Edits at the interface of a nanobody with a Pantoea fimbrial protein

The binder covers a patch of beta strands on a fimbrial protein from Pantoea, together with the neighboring loops and a short helix. Proline, alanine and threonine give this patch a low, partly nonpolar surface, and charged side chains lie nearby. The binder is a nanobody (VHH) of 123 residues that uses both its framework and its three variable loops, CDR1 to CDR3.

Target sequence: MFSKATTLSSLLCGLLLGCLFARDAVAGDPSDRARVTVEGRILDTPCTIDPGSQEQTIRMGATPVGIIARDGAGQPVPFTVRLRDCVLQRFDRRLPDWQGLSITFDGVSDGEDFATKGAAGGVALRISDADGHRAVPGKRLPGMQLVQGDQALAFTLQLVSNHQPLVKGDYHAVIHFGISYF

Starting nanobody sequence: QVQLQESGGGLVQPGGSLRLSCAASGDDPDIFLMGWYRQAPGHQRELVAVKYSGGGAIYTESVKGRFTISRDNARKMVYLQMNSLKPEDTAVYYCNAMSVNRRSSNAEVEQYWGQGTQVTVSS

This is the structural model for those sequences.
């Protein structure tokens, strides 16, 4: 970036005439400048969602098709949504402290479970909270107590039969969540 | 950490019953899921039944209607009532617990396993 364009190329053609005049008008960009962009947001929410929980990949591993055929489901695989630096006192001190939260998982539905994509067939994904409530796509789970400081919300993910013919293969799903505080 | 102690295994005739018990001890854990897995010789460990702290239960299909899982949250106990036992239920039964450390945003779910208790159904 510190190059002197006039020494560079000798190439030329229609540009030569403009360059002669532009010698004084070319504001040389100092090649020593660096640009640091700072962006941020201030929200009136009690917690920050841990970055590792904002976007995470849950690896379900391999489940033998015979397990789903015989048992209707694989074993539960745990995951968490982690909250950091929760402060129950509101910014507006006239309001009562934050009391709780509710989480909604959303995605493509397969009945009351989440649909999968890929070569595998006859399966769906079931999310359950720590109390055993099934997360139905787009529906709020029962409210939970909000705790000052750091808090981990535990869930399980289970591959289940959707009662269609089983087809072996890879699968995936993209499931979103949102947290409402109250 | 958490230790799991199983009891109640043994030898029983087909059609008989057994009741497995598992006690969790150790640090004051937030155990949200407890239950039973089993492993027969030459097979992978498989789910039998699990019970969430809030009351929900999962059973593998082969035991539905025959096995009942129950849980005492205050005593950190889980029980498996096994009725109408079949030779194919013969396995080592393992207690399992899943917990989360509420005090840290870096907390992972921790899994704990018991030593196993043998259940033998003789045909």
């Amino acid at each position: 970036m510190f190059s002197k364009a006039t020494t560079l190329s000798s190439l030329l053609c229609g540009l030569l005439l403009g360059c002669l005049f532009a010698r004084d008008a070319v504001a040389g960009d100092p090649s020593d400048r660096a640009r640091v962009t700072v962006e941020g947001r201030i929200l009136d929410t009690p917690c920050t969602i841990d970055p590792g929980s904002q976007e995470q990949t849950i690896r379900m591993g391999a489940t033998p098709v015979g397990i789903i055929a015989r048992d209707g489901a694989g074993q539960p695989v745990p995951f968490t949504v982690r909250l950091r630096d929760c402060v129950l006192q509101r910014f507006d001190r006239r309001l009562p402290d934050w009391q709780g939260l509710s989480i909604t998982f959303d995605g493509v539905s397969d009945g009351e479970d989440f649909a999968t994509k890929g070569a595998a067939g006859g399966v769906a994904l079931r999310i359950s909270d720590a109390d055993g409530h099934r997360a139905v796509p787009g529906k709020r789970l029962p409210g939970m107590q909000l705790v000052q400081g750091d808090q981990a919300l535990a869930f399980t993910l289970q591959l289940v039969s959707n009662h269609q013919p089983l087809v072996k293969g890879d699968y995936h799903a993209v499931i979103h969540f949102g947290i409402s505080y109250f | 950490q958490v230790q799991l102690q199983e009891s109640g295994g043994g030898l029983v005739q087909p059609g008989g019953s057994l009741r497995l018990s598992c006690a969790a001890s150790g640090d004051d854990p937030d155990i949200f899921l407890m239950g039973w897995y089993r492993q027969a010789p030459g097979h992978q460990r498989e789910l039998v039944a699990v019970k969430y702290s809030g009351g929900g239960a999962i059973y593998t299909e082969s035991v539905k209607g025959r096995f009942t899982i129950s849980r005492d949250n205050a005593r950190k106990m889980v029980y498996l009532q096994m009725n109408s036992l079949k030779p194919e239920d013969t396995a080592v039964y393992y207690c399992n617990a899943m917990s989360v450390n509420r005090r840290s945003s870096n907390a992972e779910v921790e899994q704990y396993w018991g030593q196993g208790t043998q259940v033998t159904v003789s045909s």

Numbering runs sequentially along each chain and follows no antibody scheme. All structures and changes in binding described here are computed predictions, and none has been measured.

In the starting design, binder Phe32 of CDR1 rests on target Ala130 and Ala154. Tyr52 of CDR2 covers target Ser128 and the loop from Ala130 to Gly132, and hydrogen bonds to target Thr156. Met98 and Val109 of CDR3 lie against target Pro78, while framework Glu46, Thr60 and Glu61 meet the target helix at Arg70 and Asp71. Each mutant is made from, and compared with, the working design, meaning the best design up to that point.

The F32E/I58A mutant ranks far lower than the starting design. It has no reliable modelled placement on the target, so its contacts are unknown. A carboxylate in place of the CDR1 phenyl ring would face two target alanines that cannot compensate its charge, and shortening CDR2 Ile58 removes carbons that lay against target Gln158. Either edit could be responsible.

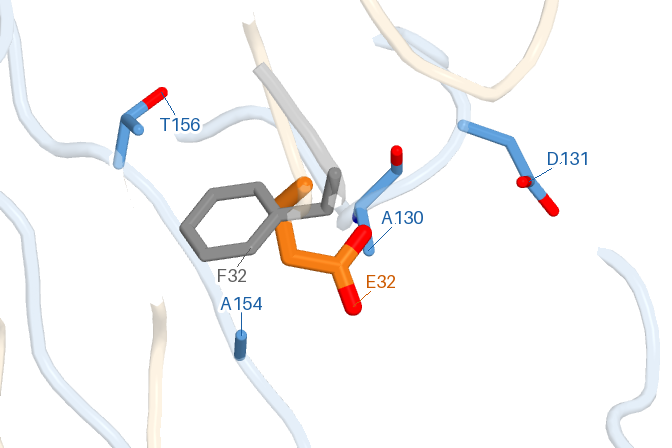
F32E is overlaid on the earlier pose beside target Ala130, Asp131, Ala154 and Thr156, with the old side chain in gray, the new one in orange and target residues in blue. In every panel, a dashed line is a polar contact in that particular model; the text counts only contacts that most of the models share.

L33G/Y52N is predicted to destabilize the complex greatly. Binder Leu33 only grazes target Pro76 and Thr156, whereas binder Tyr52 spreads over the target loop around Asp131. The mutant cannot be positioned with confidence. Asparagine is probably too small to replace the ring, although glycine may also loosen CDR1.

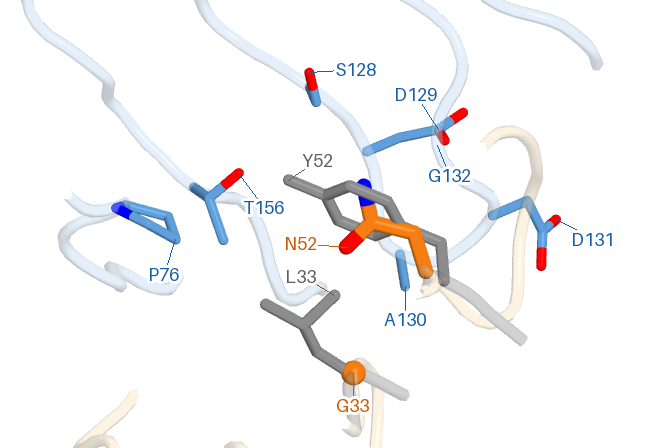
Y52N and L33G are overlaid on the earlier pose, with target Pro76, Ser128 to Gly132, and Thr156.

With F32L/R102N, predicted binding is weaker. The nanobody adopts a different pose, in which its residue 32 leaves target Ala130 and Ala154 for Phe182. CDR3 residue 102, formerly in light contact with target Asp150 to Ala152, now brushes target Arg140. The shift suggests that at least one of the original side chains helps to hold the starting orientation.

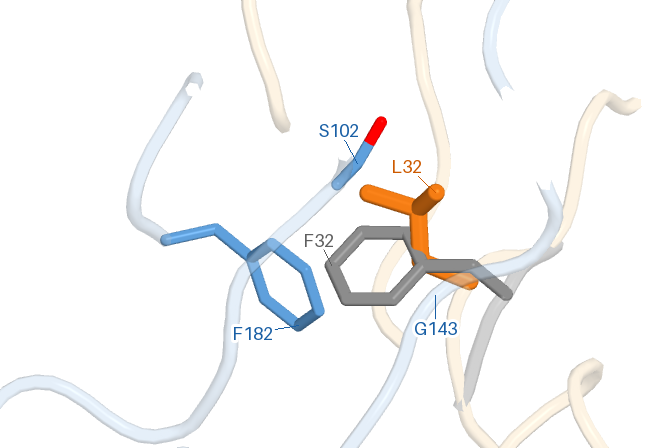
F32L is shown with the old binder overlaid on the new pose, near target Ser102, Gly143 and Phe182.

A57E/V100I ranks higher and becomes the working design. In CDR3, Val100 contacts target Ala154, and isoleucine keeps that contact while reaching target Thr80 and Ala152. The extra methyl group plausibly covers more of the strand surface. CDR2 residue 57 has no persistent target contact as either alanine or glutamate, but the two edits are not tested apart, so neither can take sole credit.

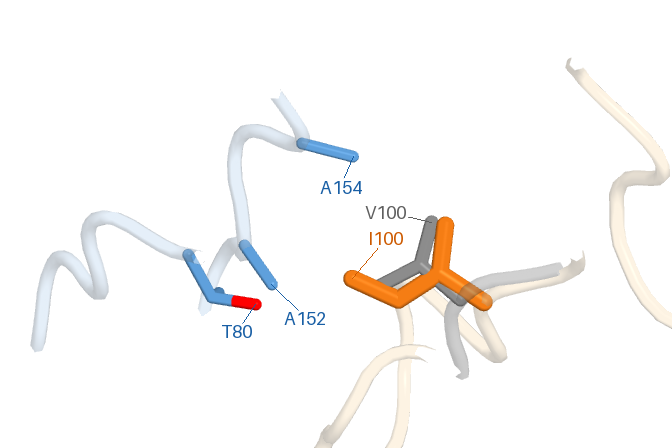
V100I is shown with target Thr80, Ala152 and Ala154.

The G54R/A107W mutant is predicted to destabilize the complex. CDR2 Gly54 only skims the target, whereas arginine lies against target Asp131 and forms a salt bridge with it. In CDR3, Trp107 contacts target Asp150, Gln151 and Ala152, and the backbone hydrogen bond to target Arg82 passes from binder residue 107 to Asn106. The added contacts do not explain the decline, which may reflect a cost of fitting large residues into these loops.

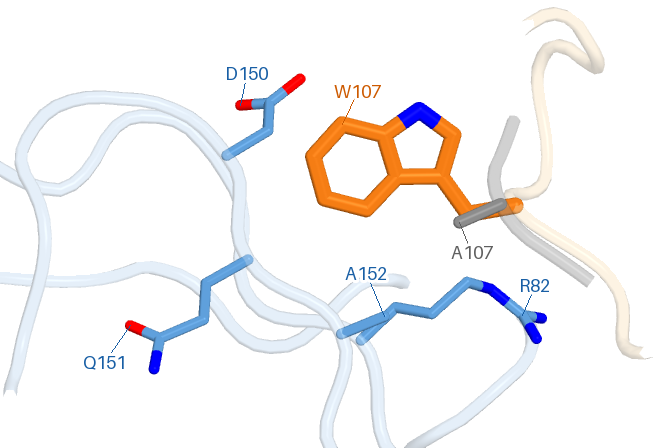
A107W is shown with target Arg82, Asp150, Gln151 and Ala152.

Predicted binding of M98K/S105N is much weaker. Before these CDR3 edits, Met98 rests on target Pro78 and the backbone of Ser105 hydrogen bonds to target Arg84. Afterwards no dependable pose emerges. Placing a charged lysine against the nonpolar proline ring is a likely penalty, though a contribution from the asparagine cannot be excluded.

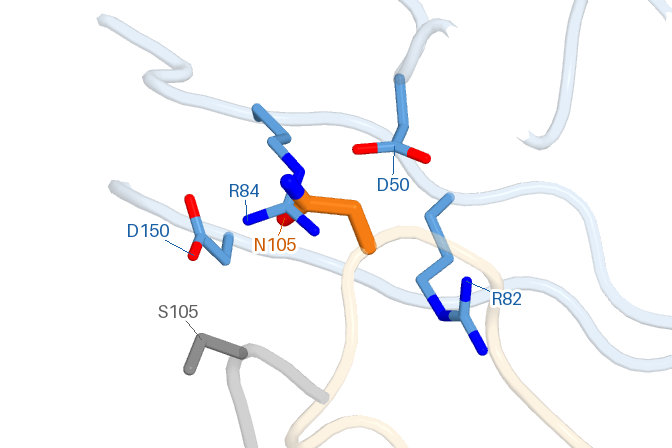
S105N is overlaid on the earlier pose, with target Asp50, Arg82, Arg84 and Asp150.

F32W/N101D is predicted to stabilize the complex, and both edits join A57E/V100I in the working design. Binder Trp32 retains the phenylalanine's contacts with target Ala130 and Ala154 and extends to Pro78, Phe155 and Thr156. Binder Tyr52 now also presses against target Thr156, while binder Ile100 loses its contact with target Ala154. The broad indole ring seems well suited to a surface rich in small side chains. CDR3 residue 101 makes no lasting target contact before or after, but an indirect effect of the aspartate remains possible.

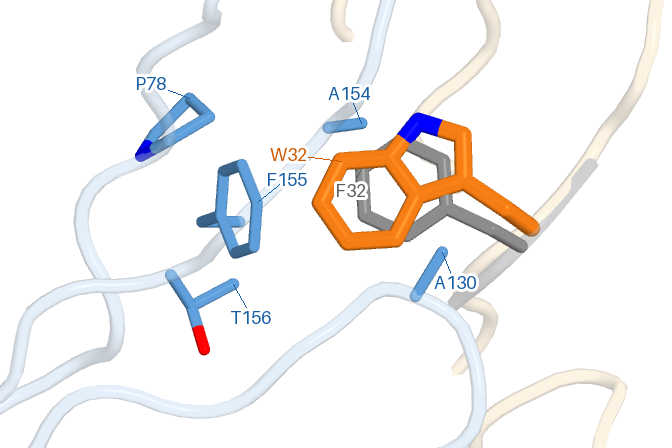
F32W is shown with target Pro78, Ala130, Ala154, Phe155 and Thr156.

The single edit M98F ranks far lower. Phenylalanine contacts target Pro78 just as methionine does. Elsewhere, framework Leu47 loses contact with target Pro76, and binder Ser105 gains contact with target Asp150. These modest changes hardly account for so large a drop. One possibility is that flexible methionine fits a space that a rigid ring does not.

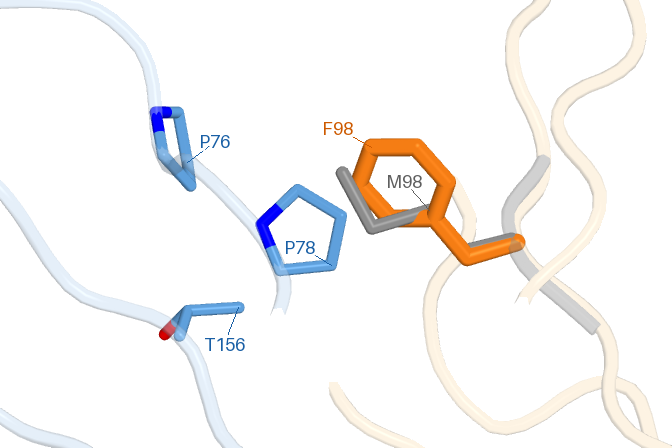
M98F is shown with target Pro76, Pro78 and Thr156.

W32V makes predicted binding much weaker. Binder Trp32 spans the target from Pro78 to Ala130 and the strand carrying Ala154, and with valine the nanobody has no well-defined pose. Because this edit stands alone, it shows that the prediction depends heavily on position 32. A short, branched side chain probably cannot cover the patch, even though it is hydrophobic.

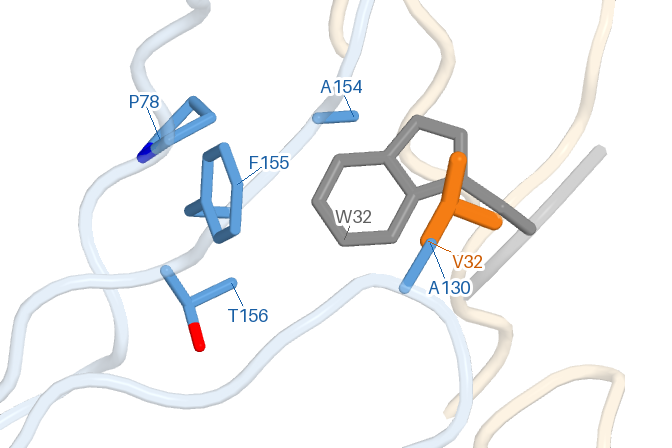
W32V is overlaid on the earlier pose, with target Pro78, Ala130, Ala154, Phe155 and Thr156.

The G56H mutant ranks lower than the working design. CDR2 Gly56 forms a backbone-to-backbone hydrogen bond with target Asp131. Histidine gives up that bond for contact with target Gly132, and framework Gln44 gains contact with target Pro64. Glycine may allow a close approach of the two backbones that is worth more than the new contacts.

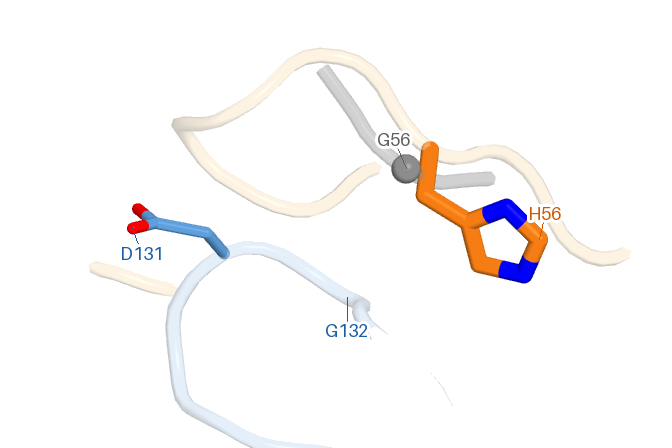
G56H is shown with target Asp131 and Gly132.

G54N is predicted to destabilize the complex severely. Binder Gly54 has only marginal contact with target Ala130 and Asp131, while asparagine both touches Asp131 and hydrogen bonds to it, so the contacts do not explain the result. Glycine can adopt backbone angles that are costly for most residues, and the CDR2 turn may rely on that freedom or on its small size. This would also fit the earlier mutant containing G54R.

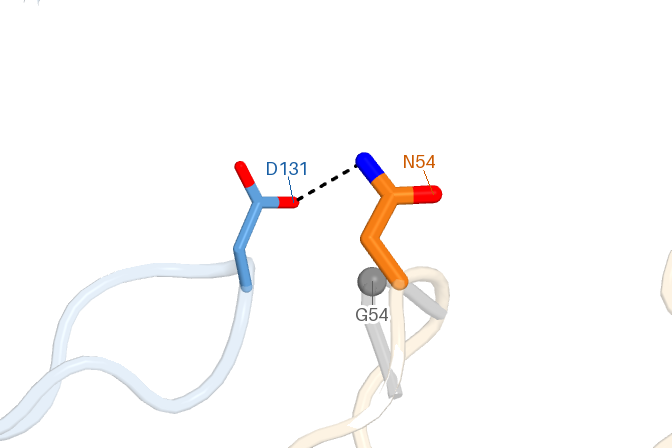
G54N is shown with target Asp131.

For I58W/Q111R, predicted binding is far weaker. In the working design, CDR2 Ile58 lightly touches target Gln158, and CDR3 Gln111 lightly touches target Pro78. The mutant yields no trustworthy arrangement of the two proteins. Tryptophan may crowd the interface, or arginine may bring charge too near the proline, and the two possibilities cannot be separated.

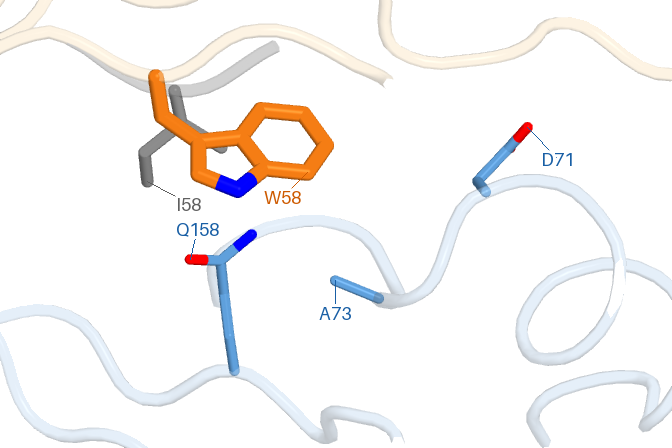
I58W is overlaid on the earlier pose, with target Asp71, Ala73 and Gln158.

G56H/A107F ranks lower. Binder His56 again trades the backbone bond with target Asp131 for contact with Gly132. Binder Phe107 lies against target Arg82, Asp150 and Ala152 but lacks the alanine's backbone bond to Arg82. Binder Ser53 gains hydrogen bonds to target Ala130 and Asp131, while binder Thr60 packs less against target Asp71 and binder Arg102 loses a hydrogen bond to the target Ala152 backbone. Since G56H is unfavorable alone, the safe conclusion is only that phenylalanine does not rescue it.

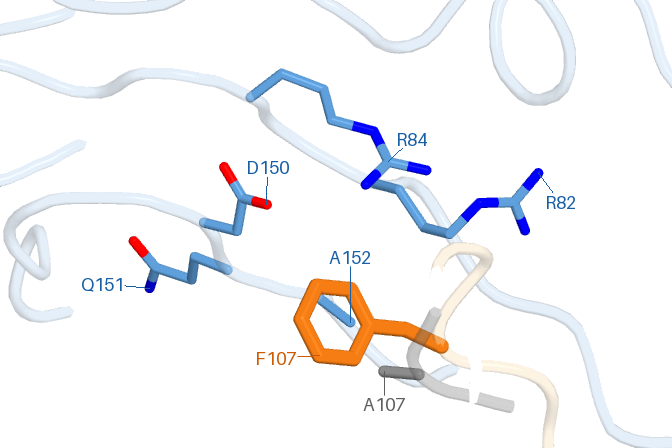
A107F is shown with target Arg82, Arg84, Asp150, Gln151 and Ala152.

S53N/S105V leaves predicted binding essentially unchanged, and neither edit is kept. CDR2 residue 53 stays at the fringe of target Ala130 and Asp131. Binder Ser105 brushes target Asp150, and valine adds only glancing contact with target Arg82 and Arg84. Neither edit makes or breaks a firm interaction, which is consistent with the neutral outcome.

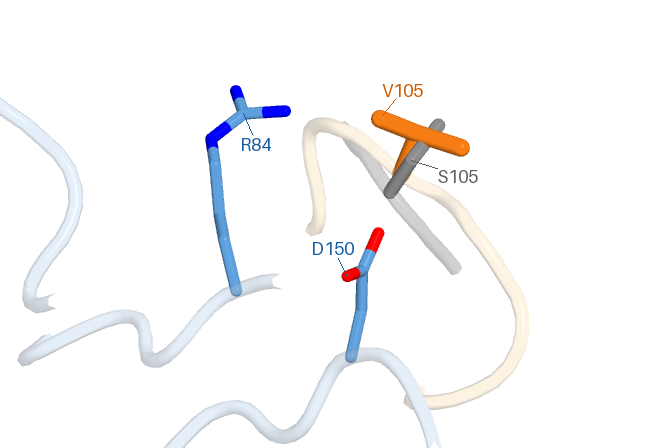
S105V is shown with target Arg84 and Asp150.

With S105R, predicted binding is much stronger, and the edit enters the working design. Where serine scarcely reaches target Asp150, binder Arg105 forms salt bridges with both Asp85 and Asp150. It also lies along target Arg84 and Asp150 and makes a backbone hydrogen bond to Arg84, to which binder Asn106 now bonds as well. The long cationic side chain appears to gain more from the two carboxylates than it loses by approaching the like charge of target Arg84. Valine and asparagine, tried earlier at this position, offer neither the reach nor the charge.

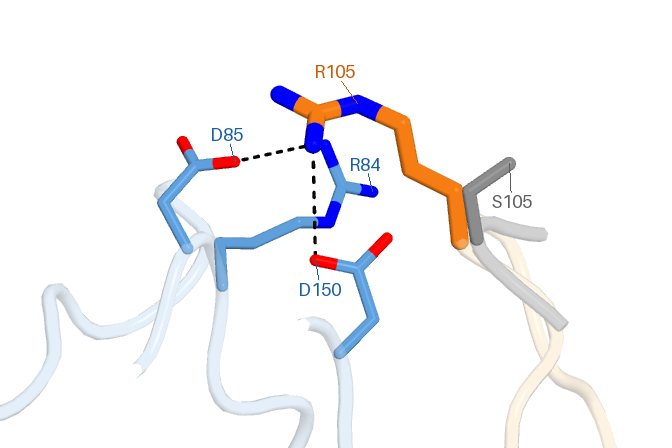
S105R is shown with target Arg84, Asp85 and Asp150.

The W32Y/G55A mutant is predicted to destabilize the complex. Binder Tyr32 holds on to target Ala130 and Ala154 but loses the tryptophan's contacts with Pro78, Phe155 and Thr156. CDR2 residue 55 only grazes target Asp131 in either form. Binder Ser53 gains a backbone bond with target Ala130 and binder Ile100 gains contact with target Thr80, while framework Leu47 loses target Pro76. The smaller ring is the likelier cause, given the other results at position 32, although the lost glycine may also matter.

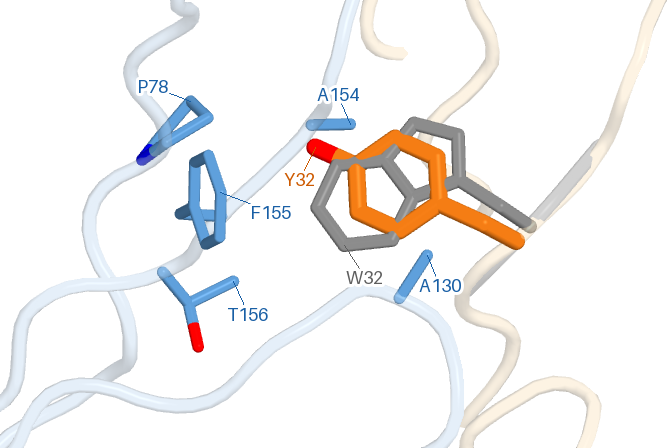
W32Y is shown with target Pro78, Ala130, Ala154, Phe155 and Thr156.

The best design overall carries F32W/A57E/V100I/N101D/S105R. It ranks far higher than the starting design, and its interface is predicted with confidence.

Final nanobody sequence: QVQLQESGGGLVQPGGSLRLSCAASGDDPDIWLMGWYRQAPGHQRELVAVKYSGGGEIYTESVKGRFTISRDNARKMVYLQMNSLKPEDTAVYYCNAMSIDRRSRNAEVEQYWGQGTQVTVSS

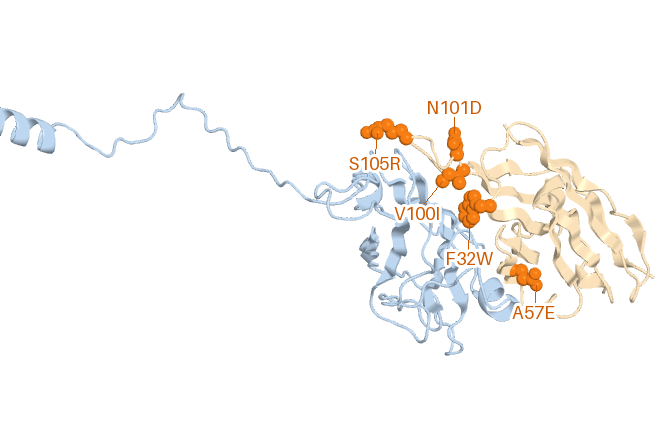
The whole final complex is shown with the target in pale blue, the binder in pale orange and the side chains that differ from the start as orange spheres.

Against this target, the predictions favor a large aromatic side chain at binder position 32, with tryptophan the best of those tried for covering target Pro78, Ala130 and Ala154 to Thr156. They also favor a long, positively charged side chain at position 105, where arginine pairs with target Asp85 and Asp150. Flexible, nonpolar methionine is preferred at position 98, next to target Pro78. Binder Tyr52, which supplies a ring for the target Asp131 loop and a hydrogen bond to Thr156, appears worth keeping, as does binder Ile100, although the evidence for both comes from paired edits.

Polar contacts surround these positions in the final model. The backbones of binder Gly56, Arg102 and Ala107 bond to target Asp131, Ala152 and Arg82, respectively. Binder Glu46 and Glu108 pair with target Arg70 and Arg82, and binder Thr60 and Glu61 hold target Asp71, though no mutant tests these four binder residues.

The predictions disfavor a small side chain at binder position 32, phenylalanine at 98, and the replacements tried for Gly54 and Gly56. With less certainty, they disfavor charge at 32 or 98, large size changes at 58 and bulky aromatics at 107. Added contacts alone are a poor guide on this surface, particularly when they cost a CDR2 glycine or a backbone hydrogen bond.